# Side-chain swaps in a minibinder against a halobacterial oxidase family protein

A tryptophan on a loop is the most distinctive residue of this site, a largely hydrophobic surface that also carries several phenylalanines and an aspartate. The target is a pyridoxamine 5'-phosphate oxidase family protein from Halobacteria, possibly a single domain of it, and the binder is a helical minibinder of 72 residues. All structures and binding effects here are computed, not measured.

Target sequence: MRELSSDEIDEVLTRNGIGILGLTSDGQPYTIPMSFGYDGERMAFPMQWGTGYEGRKERYAEANANASFAVYEQDPDRPQHWRSIVMLGELYEVEDEHEDRAFASLAANAEFAPDLGVWGVPFDEVELRLFGLAVDECTGREFSPRP

Starting binder: MTEEEVIALVESVDYSGLPDEEDREEFKRQAIETILENPDIRGNEFKAAAILRMMFFSFRDMVRERLAREAQ

Co-folded model of the target and the binder:
């Protein structure tokens, strides 16, 4: 197992578009697939407000900004190599001046989880909020078979 | 965005995930309409591109679910 460099972490985050978001409320963890964008500096998470199961992602995100985010991939250039990124930090809502970059990163390579559905709903009824992660800790790792 | 720019944006999507032409045309029609009818989306090309991508994945997943039910 090898630690990834910052450049390698950037590469993994740039070529992937979905990961796993970890949330908590009163000590209870809750994890969900979460689409993301990455512009080389900031993460962008599109949260469709009011459509989550029983409103859990909304309640957890509002109750506690502390969050984790993980990305796991098979290296497309070296199929016997697997890479993971784990981030810990605090969620924040993206400010207006950063929205364009956040949207651009989502448009570039974001992949969307099956339960994030906007089709068939009048768009003015879809409440989309953009979040970022203020990263406190970031660890990248590569797992490969022995030589 | 002009109507022509919106059409060009919607046509730029990779439709390989929707093999049926009728599904592609249904998606294109509704996506164009959604963007044109929503000033906040139409007025921001970055937002329009992101929303279009979200709509595509949602539509594709709906089509896949429909096809899975029909195969049962």
């Amino acid at each position: 197992m090898r630690e990834l460099s910052s450049d390698e972490i950037d590469e993994v985050l740039t070529r992937n578009g979905i990961g796993i978001l970890g949330l908590t409320s009163d000590g209870q963890p809750y994890t969900i697939p979460m689409s993301f964008g990455y512009d080389g500096e900031r993460m962008a998470f599109p949260m469709q407000w009011g459509t989550g199961y029983e409103g859990r992602k909304e309640r957890y995100a509002e109750a506690n900004a502390n969050a984790s985010f993980a990305v796991y991939e098979q290296d497309p250039d070296r199929p016997q190599h697997w890479r993971s990124i784990v981030m810990l930090g605090e969620l924040y809502e993206v400010e207006d001046e950063h929205e364009d970059r956040a949207f651009a990163s989502l448009a570039a390579n974001a992949e969307f989880a099956p339960d994030l559905g906007v089709w068939g709903v009048p768009f003015d009824e879809v409440e989309l909020r953009l979040f970022g992660l203020a990263v406190d800790e970031c660890t990248g790792r590569e797992f490969s078979p022995r030589p | 965005m002009t109507e022509e720019e919106v059409i060009a944006l919607v046509e730029s999507v990779d439709y390989s995930g929707l093999p049926d032409e009728e599904d592609r045309e249904e998606f294109k029609r509704q996506a164009i309409e959604t963007i044109l009818e929503n000033p906040d989306i139409r007025g921001n090309e970055f937002k329009a591109a992101a929303i279009l991508r979200m709509m595509f994945f949602s539509f594709r997943d709906m089509v896949r679910e429909r096809l899975a039910r029909e195969a049962q």

The binder's fourth helix runs along the site, from target D100 past F103 and F112 to the tryptophan, W119. Helix 2 also reaches W119 and joins helix 3 against target F123. Each variant is made from the best design so far, which we call the working design. Swaps are always in the binder, and contact partners, all numbered 100 or above, belong to the target.

Variant 1. F46K replaces a helix 4 phenylalanine that lies against target D100. Predicted binding is reduced. The lysine cannot be placed reliably, so there is no evidence of the salt bridge one might expect beside an aspartate.

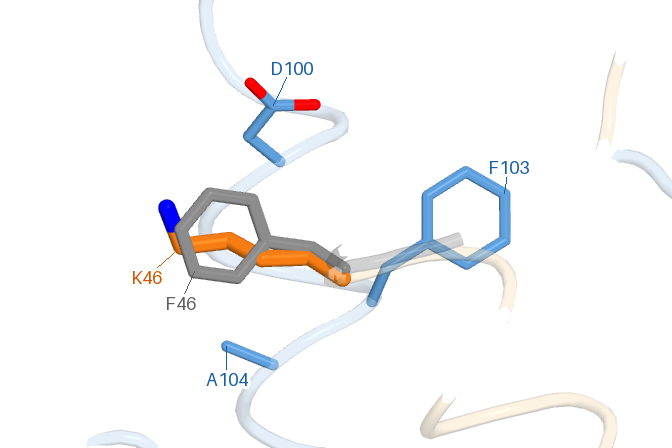
F46K near target D100, F103 and A104, with the old side chain gray, the new one orange and target residues blue. Dashes in these pictures mark polar contacts in a single prediction; the discussion ignores those that don't recur across predictions.

Variant 2. S58N changes the helix 4 serine that hydrogen-bonds to the backbone of target V118 and W119. The variant ranks worse. The asparagine only grazes F112 and W119, without those bonds, suggesting that the shorter serine fits this loop more readily.

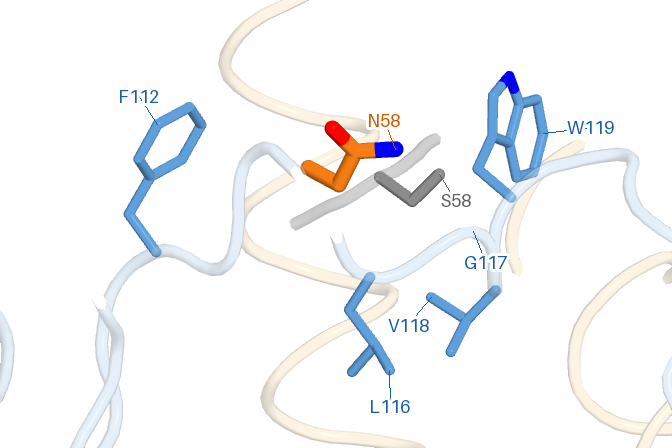
S58N beside target F112 and the stretch from L116 to W119.

Variant 3. Q30H/I41L alters a helix 2 glutamine on target W119 and a helix 3 isoleucine on F123. The pair is favored by the calculation and becomes the working design. Both new residues keep the same partners, while binder M55 loses touch with W119. A histidine ring may suit the indole, or leucine's branching may suit F123, but the effects cannot be separated.

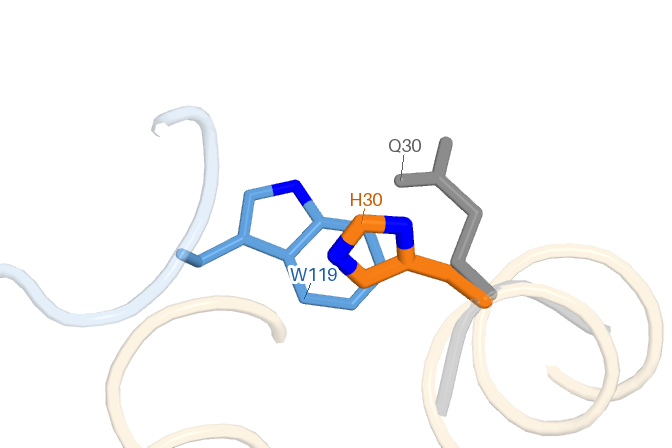
Q30H beside target W119.

Variant 4. L41H/N44S replaces the new leucine on target F123 and a loop asparagine that hydrogen-bonds to D100. This ranks far worse. Neither new side chain has a dependable modelled position. Putting a polar ring at a hydrophobic contact and shortening a hydrogen-bonding residue could both contribute.

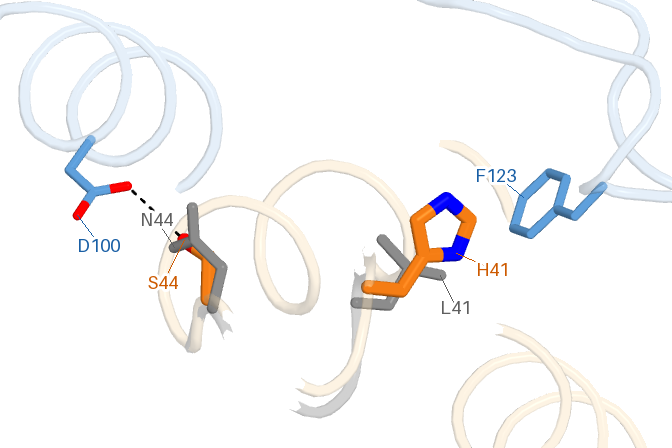
L41H/N44S with target D100 and F123.

Variant 5. I51Y exchanges a helix 4 isoleucine that rests on target F123. Predicted binding is improved, and Y51 joins H30 and L41 in the working design. The tyrosine reaches V118 as well as F123, probably filling the space between them better. Elsewhere, binder D40 gains contact with F123 as T34 loses it, and S58 now packs against W119.

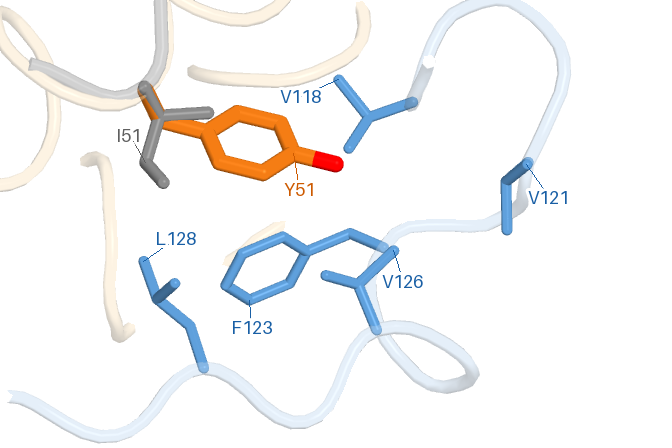
I51Y among target V118, V121, F123, V126 and L128.

Variant 6. R53Y/S58N changes two helix 4 residues. R53 lies along target A107, N109 and F112 and hydrogen-bonds to the A110 backbone, while S58 bonds to the backbone of V118 and W119. The variant is inferior by the score. Y53 touches A110 and F112 without the hydrogen bond, whereas N58 this time bonds to the backbone of L116, V118 and W119. Losing the arginine is a plausible cost, although S58N was also disfavored alone.

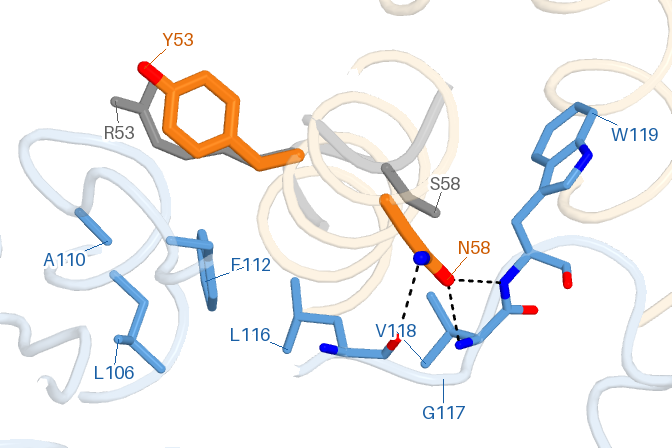
R53Y/S58N with target A110, F112, L116, V118 and W119.

Variant 7. F59Y adds a hydroxyl to a helix 4 ring that contacts target W119. Predicted binding is essentially unchanged, and F59 stays. The tyrosine makes the same contact, so the hydroxyl seems to add little and cost little.

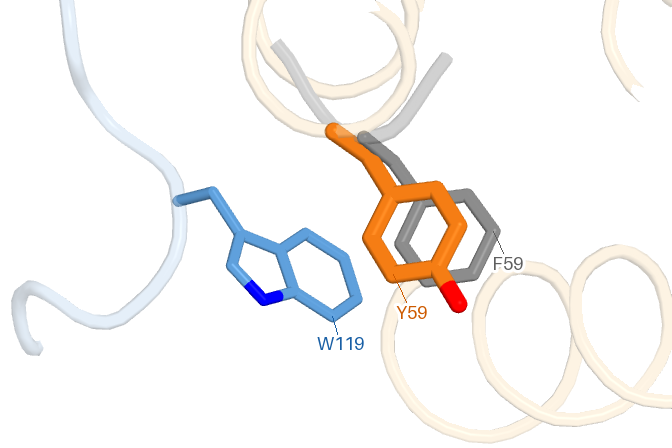
F59Y next to target W119.

Variant 8. E26W/D61L replaces two peripheral acids: E26 on helix 2 grazes target W119, and D61 on helix 4 skims F112, A113 and P114. The calculation strongly disfavors the pair. Neither new residue holds a consistent contact with the target, and binder D40 leaves F123. The swaps probably expose greasy surface where charged groups were comfortably solvated.

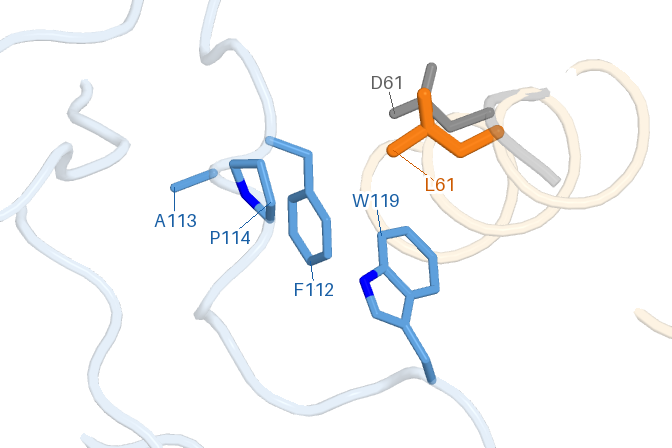
D61L with target F112, A113, P114 and W119.

Variant 9. Y51G removes the side chain that spans target V118 and F123. Predicted binding is greatly reduced. Glycine makes no lasting contact, and F123 again touches binder T34 instead of D40. The likely cost is a hole in the interface, perhaps compounded by glycine's tendency to destabilize helices.

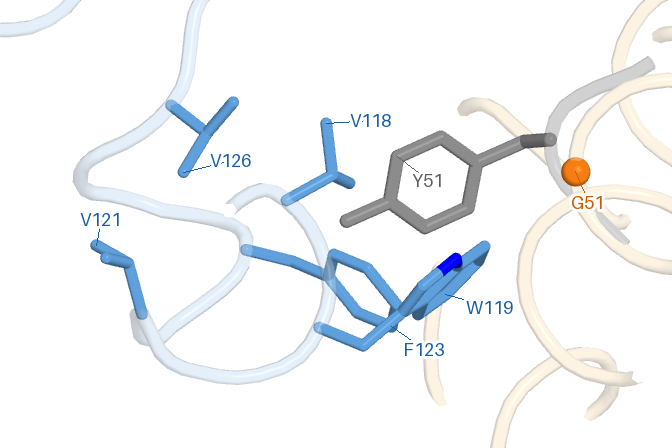
Y51G among target V118, W119, V121, F123 and V126.

Variant 10. H30E/D40E changes the histidine on target W119 and the helix 3 aspartate on F123. It ranks about the same and is not carried forward. Both glutamates keep those contacts, though binder F46 loses its contact with A104. Unless the swaps offset each other, position 30 does not require a ring.

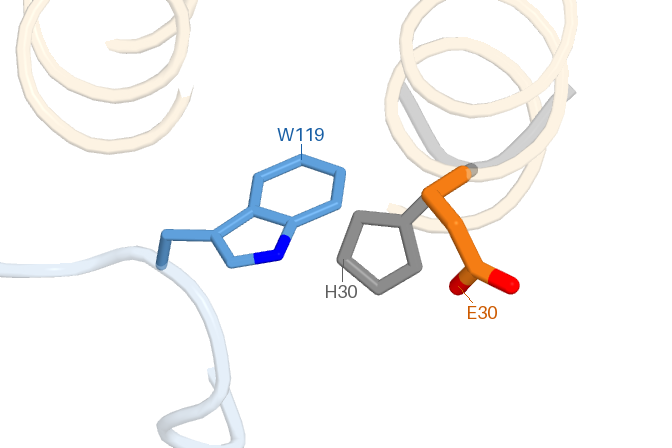
H30E beside target W119.

Variant 11. F27Y adds a hydroxyl to a helix 2 phenylalanine on target W119. The swap is disfavored by the calculation. The tyrosine still meets W119, so the contacts do not explain the result. One possibility is that its hydroxyl is buried without a partner.

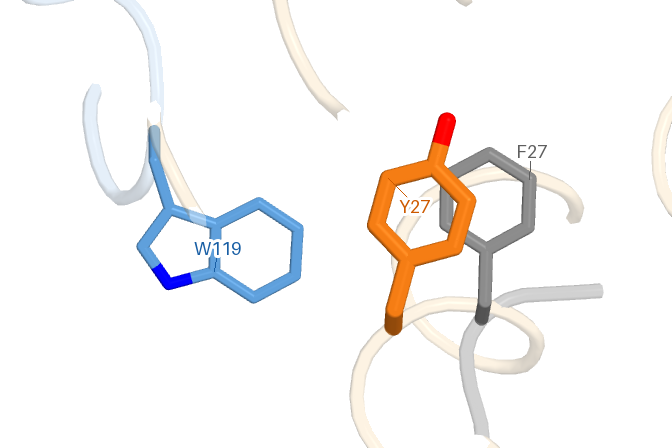
F27Y next to target W119.

Variant 12. L41R replaces the leucine that sits against target F123. The variant is far inferior by the score. The arginine keeps that contact and even bonds to the F123 backbone, but binder D40 loses its packing on F123, Y51 shifts from V118 to L128, and S58 no longer packs against W119. A long, charged side chain here seems to disturb more than its hydrogen bond repays.

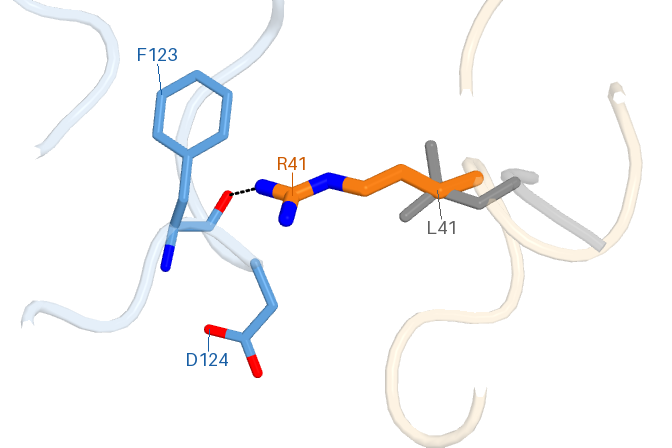
L41R with target F123 and D124.

Variant 13. S58F/F59Y changes the serine bonded to the target's V118 and W119 backbone, along with the neighboring ring on W119. It ranks worse. F58 lies against L116, G117 and W119, and Y59 keeps W119. Since F59Y alone was neutral, the likely cause is F58, whose side chain cannot replace the serine's hydrogen bonds.

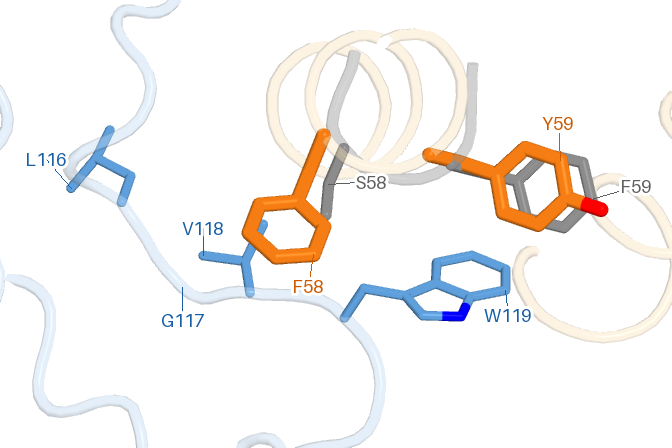
S58F/F59Y along target L116, G117, V118 and W119.

Variant 14. F46R replaces the phenylalanine that now contacts both target D100 and A104. Predicted binding is reduced. The arginine touches the same residues, but binder N44 loses its hydrogen bond to D100. As with lysine, a positive charge near the aspartate appears to be a poor trade for the ring.

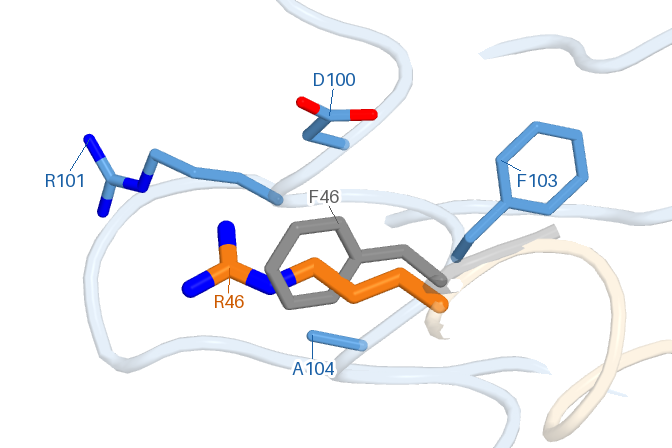
F46R near target D100, R101, F103 and A104.

Variant 15. D40E/N44L lengthens the aspartate on target F123 and replaces the asparagine bonded to D100. The calculation disfavors this variant. E40 stays on F123 and binder F46 gains F103, but L44 hardly reaches D100. The missing hydrogen bond is the likelier cost, as D40E was tolerated in variant 10, though neither swap is tested alone.

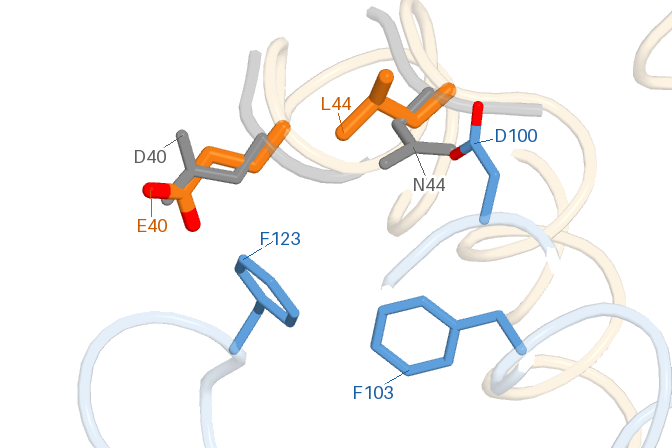
D40E/N44L with target D100, F103 and F123.

Variant 16. F27V/A50L shrinks the helix 2 residue on target W119 and enlarges a helix 4 alanine on F103. The result ranks far worse. V27 still touches W119 and L50 extends to L106 and F112, while binder Y51 loses V118. Valine may cover the indole too thinly, or leucine may wedge helix 4 away from its seat.

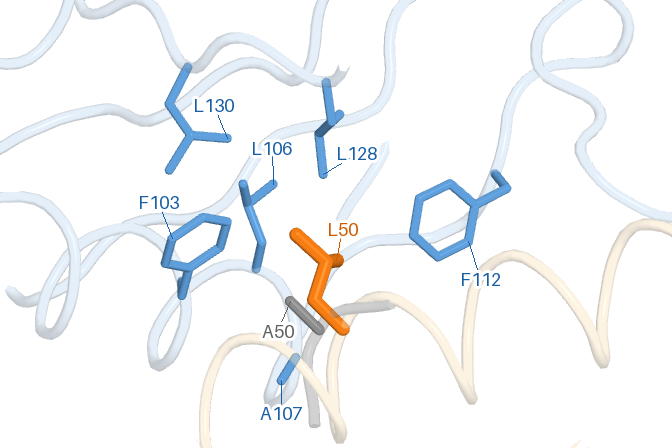
A50L among target F103, L106, A107, F112, L128 and L130.

Variant 17. R53T shortens the arginine that lies across target A107, N109 and F112 and bonds to the A110 backbone. It is inferior by the score. Threonine bonds to the A107 backbone instead but gives up the packing, which suggests that arginine's reach matters.

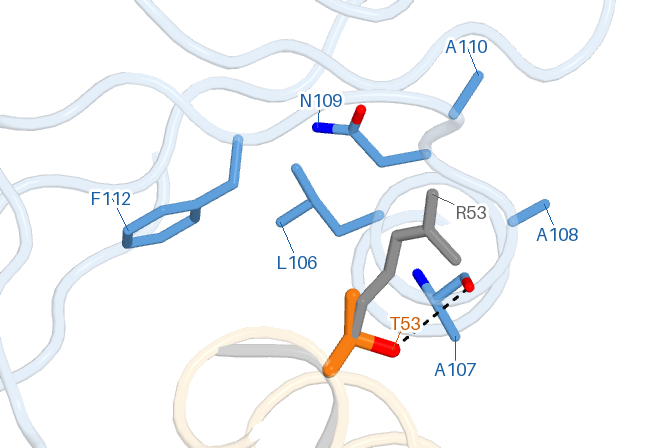
R53T beside target L106 through A110 and F112.

Variant 18. F46Q puts a neutral amide in place of the ring on target D100 and A104. Predicted binding is reduced. Glutamine keeps both partners and binder A50 gains A107, so contacts alone do not account for this. With lysine and arginine also disfavored, the position probably prefers a broad nonpolar face.

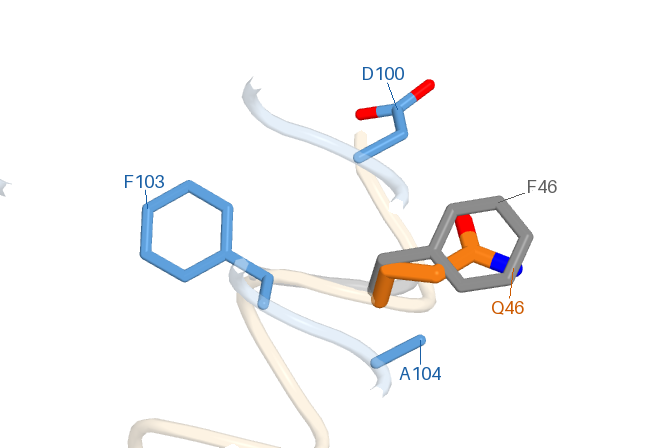
F46Q near target D100, F103 and A104.

The best design overall is variant 5, which carries Q30H/I41L/I51Y. It ranks far better than the start, and its interface is predicted with confidence.

Final binder: MTEEEVIALVESVDYSGLPDEEDREEFKRHAIETILENPDLRGNEFKAAAYLRMMFFSFRDMVRERLAREAQ

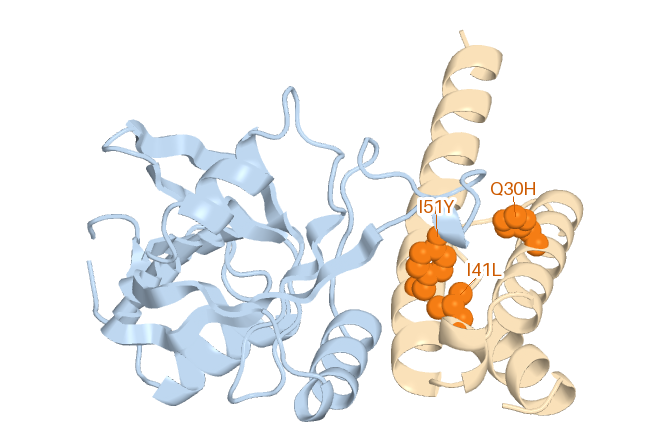
The whole final complex, with the target pale blue, the binder pale orange and the Q30H/I41L/I51Y side chains as orange spheres.

The predictions favor a binder that covers target W119 and F123 with well-fitted, mostly nonpolar side chains. The clearest single gain is tyrosine at binder position 51, spanning V118 and F123, with leucine at 41 also against F123. Around W119, phenylalanine is preferred at 27, either phenylalanine or tyrosine serves at 59, and 30 appears more tolerant. Toward D100, position 46 does better with phenylalanine than with any polar replacement tried.

The favored polar contacts are a small serine at 58 against the V118 and W119 backbone, a long arginine at 53 reaching the A110 backbone, and probably asparagine at 44 on D100. The calculations argue against emptying position 51, putting arginine at 41 or enlarging 58. On the weaker evidence of paired swaps, they also discourage bulk at 50 and hydrophobic residues at peripheral positions 26 and 61. Across these variants, a new contact generally fails to improve predicted binding when it comes at the expense of this central packing and hydrogen bonding.